Mutating a minibinder against acyl-CoA thioesterase

The target was acyl-CoA thioesterase: MPSAYRFPLQLRFGDVDSYGHVNNVRFLQFLEDARVHWIHAPLRTAPPAPEAGSENTATLADLVTAANFTLVGRHEIEYLAPLMYRREPVFVDLWVTRVGGSSFDLGYTVVDPQDGSTCANCSTSMVLVSRETGRPVRLPDAMRAEFAEFAGPDVPFRRRPPLPIESVRP

The starting binder was: GLTKEEVKKKAKKYAKKYAKELEKELKKYDTSKKLKLIIDIALLYLDGNPDNPPVGLALAFEGNKVSEITIYVDPEKLN

Folding the sequences together gives this model.
């Protein structure tokens, strides 16, 4: 993936269940961590700050502004292999799979660095929302330009089993 | 191989555990109670074993509470 953002994630021992596997729910936190670091990274579309102490290192977080926030509407996940605890960082590779009017989709792979295998394929659907109105707002052109720097293919999800066999109301 | 009833039982147990853990995480974010969230697990191998029949799960959340769980199987891979 030539345009992906690679985030090295340090596992915590508390992420592991009694079987020695990283708890699958914790993958949602891994995705959030990757997103947070991504939106605070210097924009690929902006030149580097010219001087030390410059306030001009722009980020996606700056482009969201204090008037808005991003809202997760949906995660889609395939858990392909258990992830064992280890001291070495796990990689979360993140890219942009779709850009709409006020929405965008992110793709991810969670990669075990020991053998390069994929533990999970993931997708997140996001909406830019006004804090004041609670309604979707159009993605600024500068955000769209930055998203293009990370553009990549749809997540290669495998076949979903076709038959629903149980619905449970909690 | 696992039977249909064994797959259903294991998947239901897993889905309830997953939902409970996520409810705990969502409680940490007070603003989450106004959010609608869908977790779509397109593919999961039970017990982490690819020799087991794969399952899918769809979990819908309203705020910090799961409101629906759907379990998906491939009937041609059940005993």
């Amino acid at each position: 993936m030539p345009s992906a953002y690679r985030f090295p994630l340090q596992l915590r021992f508390g992420d592991v269940d009694s079987y020695g596997h990283v708890n699958n729910v914790r993958f949602l936190q891994f995705l959030e961590d990757a997103r947070v670091h991504w939106i605070h990274a210097p924009l690929r579309t902006a030149p580097p700050a010219p001087e030390a102490g410059s306030e001009n290192t722009a980020t996606l977080a700056d482009l969201v502004t204090a008037a808005n926030f991003t809202l997760v509407g949906r995660h889609e996940i395939e858990y392909l292999a258990p992830l064992m605890y280890r001291r070495e960082p796990v990689f979360v590779d993140l890219w942009v799979t779709r850009v709409g009017g006020s929405s965008f989709d992110l793709g991810y792979t969670v990669v075990d660095p020991q053998d390069g295998s994929t533990c999970a394929n993931c997708s997140t659907s996001m909406v830019l929302v006004s804090r004041e109105t609670g309604r979707p707002v159009r993605l600024p052109d500068a955000m769209r330009a930055e998203f293009a720097e990370f553009a990549g293919p749809d997540v290669p999800f495998r076949r979903r089993p076709p038959l629903p066999i149980e619905s449970v109301r909690p | 191989g696992l039977t249909k009833e064994e797959v259903k039982k294991k998947a239901k147990k897993y889905a309830k555990k997953y939902a409970k853990e996520l409810e705990k995480e969502l409680k940490k974010y007070d603003t989450s109670k106004k959010l609608k969230l869908i977790i779509d697990i397109a593919l999961l191998y039970l017990d982490g074993n690819p020799d087991n029949p794969p399952v899918g799960l769809a979990l819908a959340f309203e705020g910090n509470k799961v409101s629906e769980i759907t379990i998906y199987v491939d009937p041609e891979k059940l005993n």

All structures and effects here were computed rather than measured, with each effect based on how a structure prediction model rated the interface.

The first mutant was K8G/L43K/Y72V. The binder's helical K8 formed a salt bridge with target E166, while its strand residues L43 and Y72 lay against target E78 and the R160–P164 loop, respectively. This was expected to be a far weaker binder than the start, and it could not be placed reliably on the target. Lost packing or a helix loosened by glycine could have been responsible.

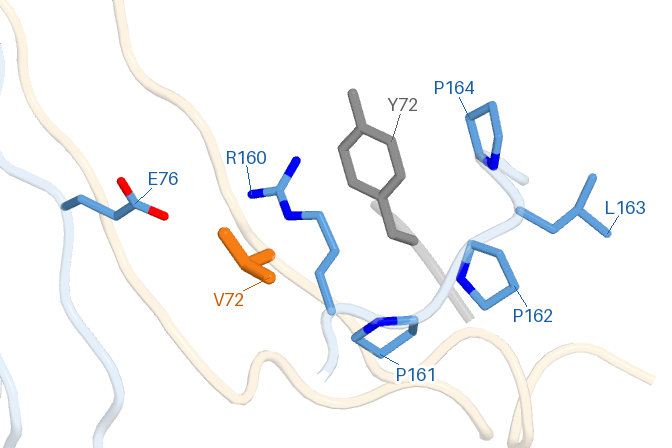
Y72V laid onto the starting pose near target E76 and R160–P164, with the old side chain gray, the new one orange and target residues blue. These views use one predicted model apiece and draw its polar contacts as dashes; some don't hold up in repeat predictions, and the text doesn't count them.

L37N/L43V/V55L changed the binder's strands, where L37 rested on target V72, L43 met target E78 and V55 grazed target P161. A much weaker binder was expected, and no dependable pose emerged. Polar asparagine may have suited the nonpolar V72 poorly, though its effect was not isolated.

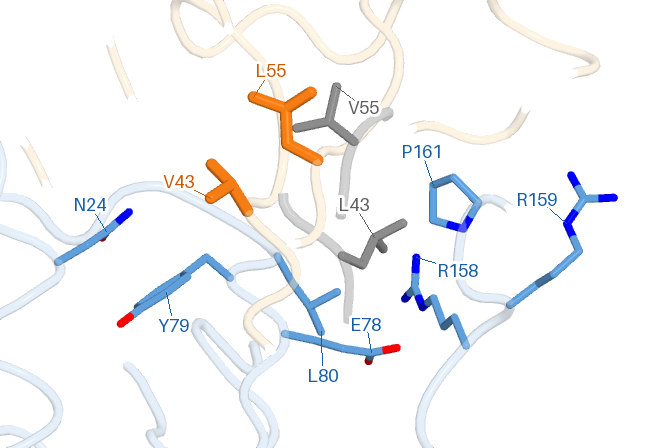
L43V and V55L laid onto the starting pose, with target E78, Y79 and P161.

E25D shortened a helix residue that formed a salt bridge with target R26. The mutant was expected to be a far weaker binder. D25 kept the bridge, but binder Y18 and L44 lost their packing against target Y79. Perhaps reaching the arginine with a shorter side chain shifted the binder.

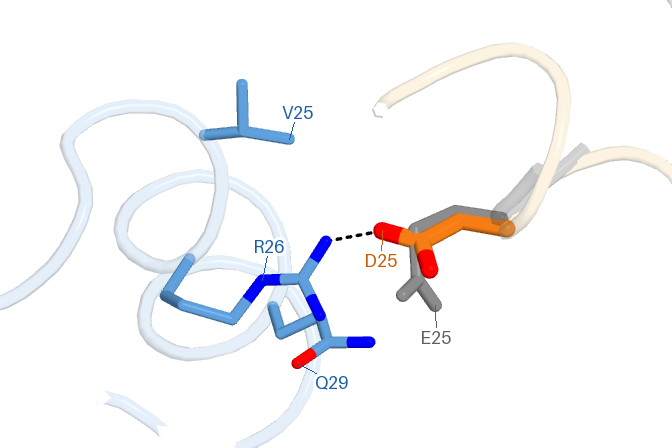
E25D beside target V25, R26 and Q29.

In the same helix, E21P replaced a glutamate that leaned on target V25. The prediction was for a much weaker binder, with no trustworthy placement. Proline lacks the backbone NH needed for helical hydrogen bonding, so it probably distorted the helix.

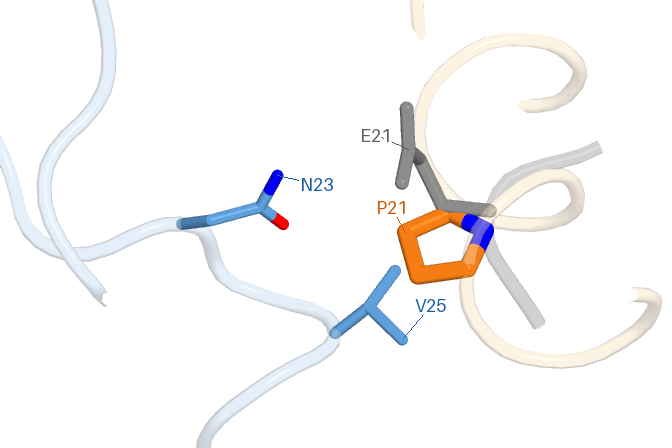
E21P laid onto the starting pose near target N23 and V25.

L57A trimmed a leucine in the binder's second strand that only brushed target R160. This was expected to give a far weaker binder, and its pose was uncertain. With so little direct contact at stake, the leucine more likely supported the binder's own fold.

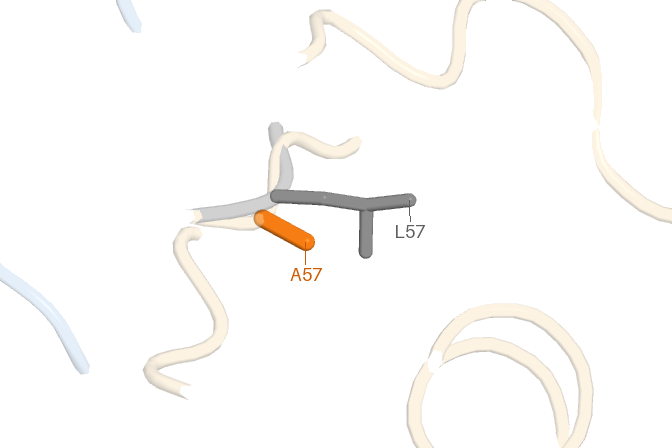
L57A, with no target residue close enough to draw.

Next came L22D/L37K/I69L. Binder L22 sat against target V25 and L28, binder L37 against target V72, and the backbone of binder I69 paired with target V168. A much weaker binder was predicted. It docked differently, with D22 and K37 making no consistent contact and L69 only skimming target E166–V168. Putting charges against nonpolar patches was a plausible cause.

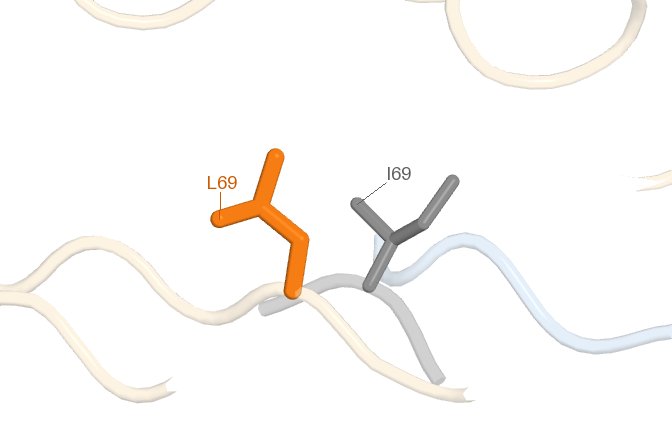
I69L with the old binder laid onto the new pose and no target residue near enough to draw.

L57F put an aromatic ring in place of the leucine that brushed target R160. It was expected to be a far stronger binder and became the current lead. F57 itself had no lasting target contact. Binder I41 gained packing against target I77, while binder V73 and D74 lost contacts with target L163 and P162. Taken with the alanine result, this suggested that bulk at position 57 helped the binder hold its interface in shape.

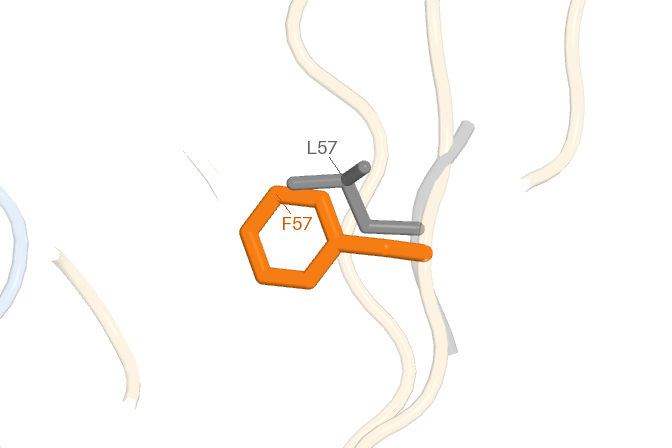
L57F, with no target residue within drawing range.

E21Q/S67N/Y72L was built on that lead. Binder E21 hydrogen-bonded to target N23 and touched V25, binder S67 grazed target P170, and binder Y72 covered target P162–P164. The combination was expected to be a much weaker binder. Q21 kept its contacts and N67 stayed peripheral, but L72 held only target P164. Reduced coverage of that loop may have mattered, as may the lost charge at position 21.

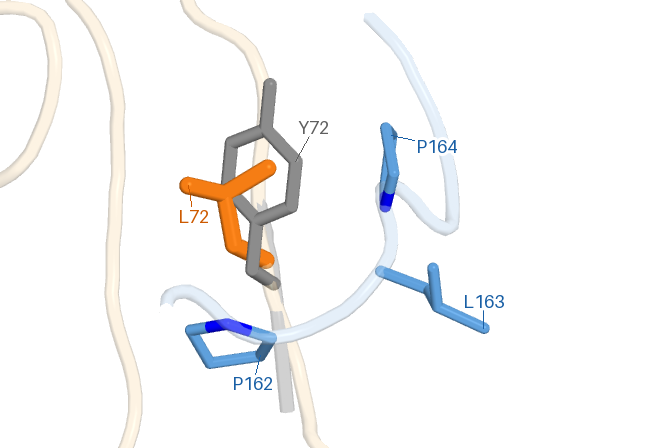
Y72L beside target P162, L163 and P164.

In I41F/A60S/T70I, the old I41 lay against target I77 and Y79, binder A60 had no regular partner, and binder T70 lightly touched target P164, E166 and S167. A far weaker binder than the current lead was expected. F41 packed against target E76 instead and made a backbone bond to I77, while binder I39 and D40 lost packing. The ring may have been too large for the isoleucine's site.

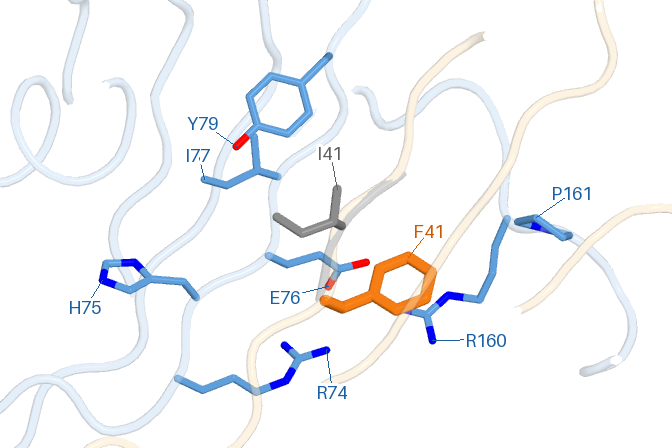
I41F among target H75, E76, I77 and Y79.

Y45F removed the hydroxyl from a loop tyrosine that hydrogen-bonded to target N24 and lay along target Y79–P82. The result was expected to be a much weaker binder, and no reliable complex was found. Since the ring was retained, the hydrogen bond probably helped anchor this loop.

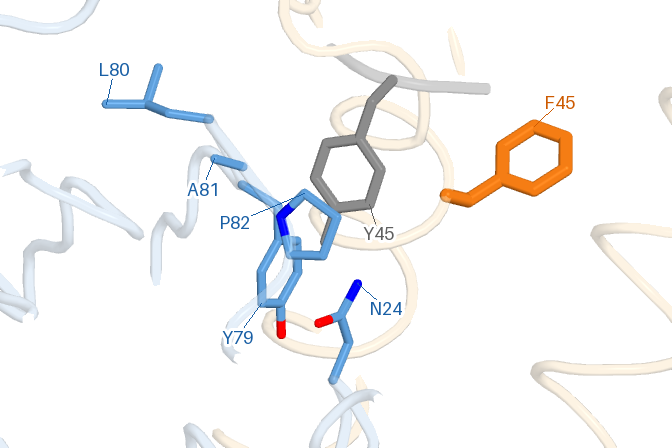
Y45F laid onto the lead's pose, with target N24 and Y79–P82.

T70D changed the third-strand threonine that skimmed target P164, E166 and S167. It was predicted to be a far weaker binder. D70 gained packing with target P164 and a hydrogen bond to S167, though binder L37 lost its contact with target V72. The local contacts did not explain the drop, but aspartate's poor fit to strands might.

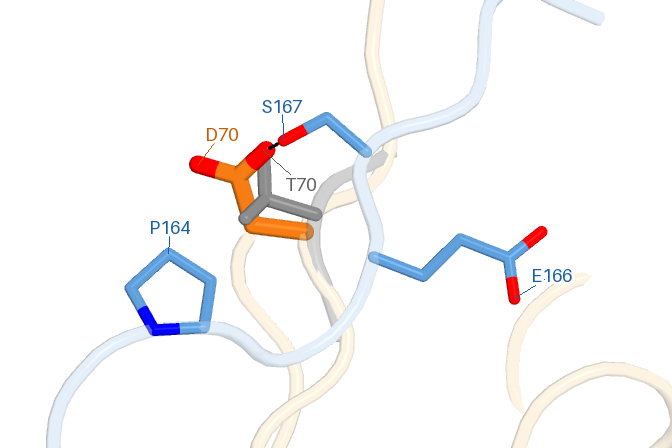
T70D near target P164, E166 and S167.

K16D/E25Q/L43M altered a lysine resting on target V168, the glutamate paired with target R26, and a leucine now only grazing target N24 and Y79. The expectation was a much weaker binder. D16 lost steady contact, Q25 could not form the salt bridge, and M43 remained marginal. Binder E21 and L22 also lost contacts, suggesting that the helix had loosened from the target.

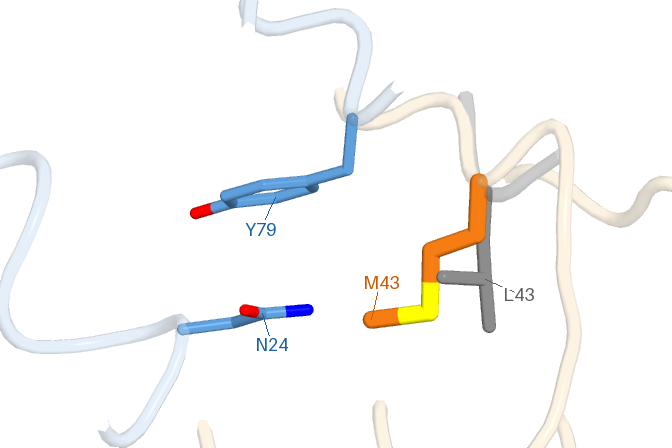
L43M near target N24 and Y79.

I41M replaced the isoleucine seated against target I77 and Y79. A far weaker binder was expected, with no convincing pose. Methionine is also hydrophobic, so shape seemed to matter: like phenylalanine, it lacks isoleucine's compact, beta-branched form.

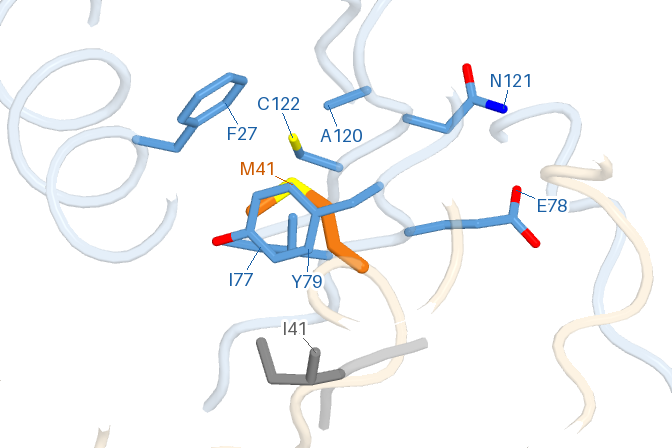
I41M laid onto the lead's pose, with target F27, I77 and Y79.

S67N, on its own, changed the serine at the fringe of target P170. It was expected to be about as strong a binder as the current lead and was not kept. N67 made the same faint contact. This pointed to E21Q, Y72L or both as the likely trouble in the earlier triple mutant.

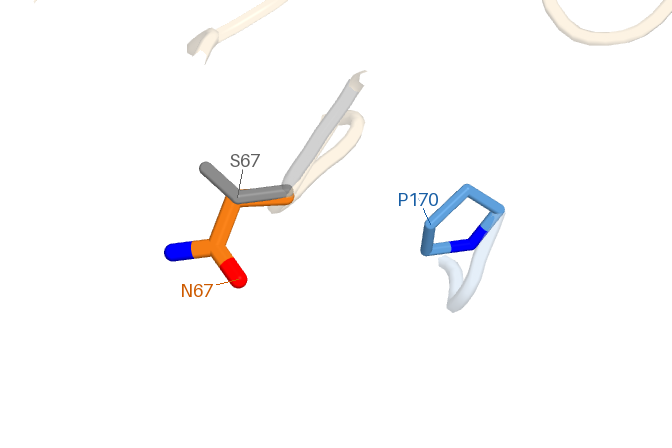
S67N beside target P170.

In I38E/Y72H/E76I, the old I38 lay against target R74 and made backbone bonds to G73 and H75. Binder Y72 covered target P162–P164, and binder E76 formed a salt bridge with target R160. The mutant was expected to be a stronger binder, and all three mutations joined L57F in the current lead. E38 kept the isoleucine's contacts, while H72 and I76 touched the target only lightly. Binder T70 gained packing against target I165 and binder L78 against target R158 and R159, although binder K8, K12 and I41 lost some. An acid near target R74 or a resettled binder tail could have helped, but no mutation could be credited alone.

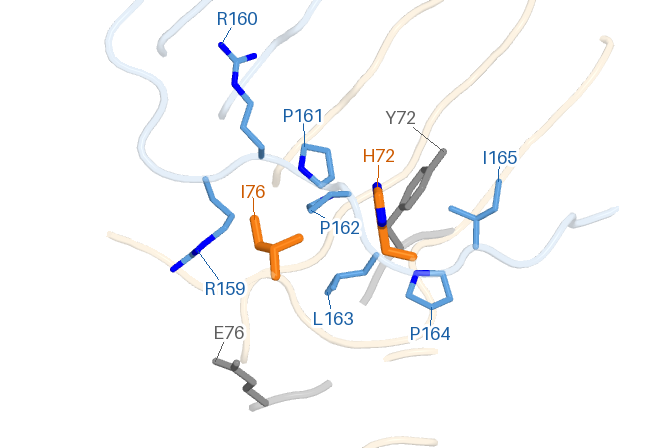
Y72H and E76I along target R159–I165.

E38D then shortened the new glutamate lying against target R74. This was expected to make a far weaker binder. D38 kept that packing and the backbone bonds, while binder L78 lost target R159 and binder E68 gained a hydrogen bond to target S167. These shifts hardly explained so large a drop. As at position 70, aspartate may have destabilized a strand.

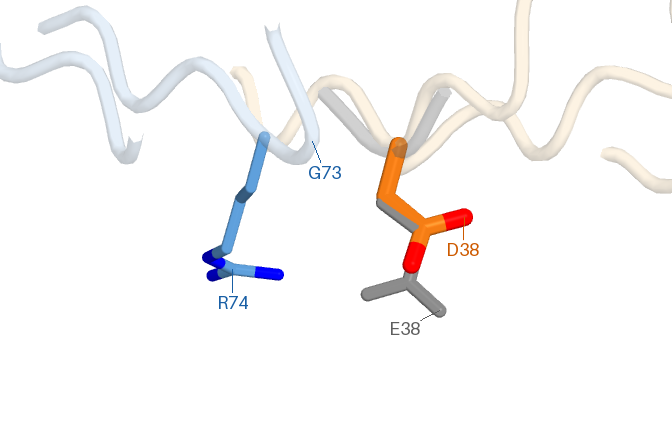
E38D beside target G73 and R74.

L44M/Y45T/I69V involved two regions. Binder L44 met target L80 and R158, binder Y45 engaged target N24 and Y79–P82, and binder I69 paired with target V168 and touched P170. A weaker binder than the current lead was expected. M44 lay along target E78–L80, but T45 lost the hydrogen bond and most of the packing, and V69 had no stable contact. Either smaller side chain could have accounted for the decline.

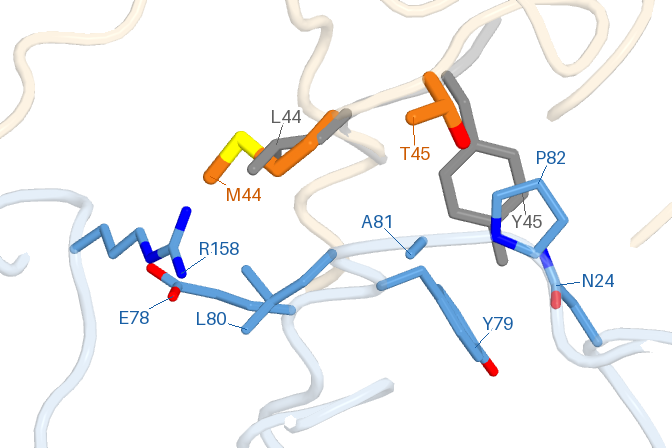
L44M and Y45T with target N24, E78–P82 and R158.

K8E/L35N/T70I changed the lysine bridged to target E166, a loop leucine against target L71, and the threonine now resting on target I165. The mutant was expected to be neither a clearly stronger nor a clearly weaker binder, so the lead stayed. E8 lost the bridge, and N35 and I70 made only glancing contacts. New salt bridges from binder E38 and D40 to target R74 and R159, respectively, may have compensated.

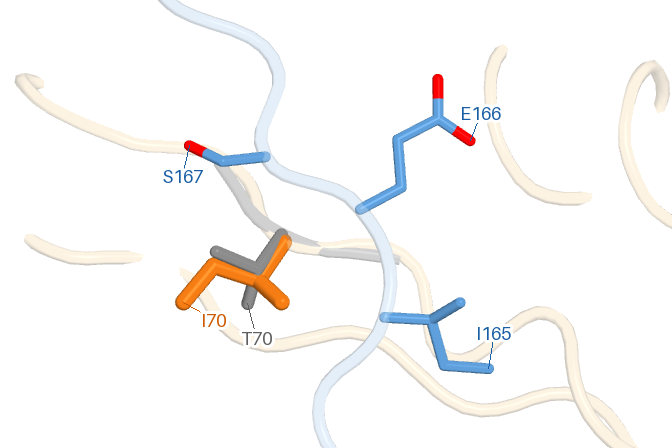
T70I near target I165, E166 and S167.

The best design overall was I38E/L57F/Y72H/E76I, which had a confidently modelled interface and was expected to be a far stronger binder than the start: GLTKEEVKKKAKKYAKKYAKELEKELKKYDTSKKLKLEIDIALLYLDGNPDNPPVGFALAFEGNKVSEITIHVDPIKLN

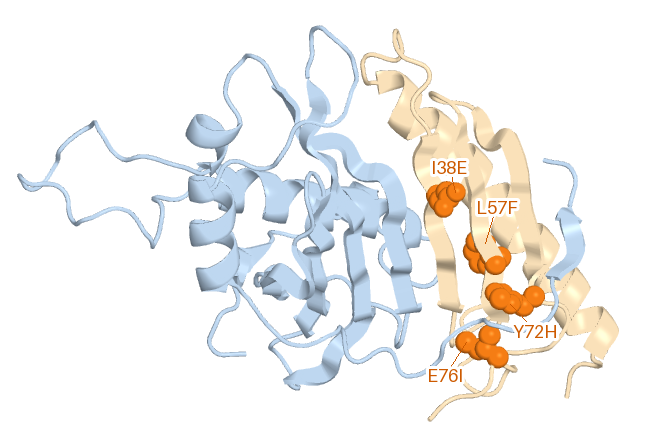
The whole final complex, with the target pale blue, the binder pale orange and side chains that differ from the start as orange spheres.

For this target, the predictions favored a binder that paired backbones along two stretches: binder residues 38–44 with target G73–Y79, and binder residues 69–73 with target P164–V168. Single mutations supported branched isoleucine at binder position 41 against target Y79, tyrosine at 45 with its hydroxyl on target N24, and glutamate over aspartate at 25 and 38, facing target R26 and R74. They also favored bulky phenylalanine at binder position 57, probably for internal support. Evidence for nonpolar side chains at binder positions 22, 37 and 69 came only from combined mutations, while position 67 tolerated a change alone and positions 8, 35 and 70 did so together. The predictions disfavored proline in the contact helix, aspartate at strand positions 38 and 70, alanine at 57 and, less certainly, charges against the target's nonpolar V25, L28 and V72.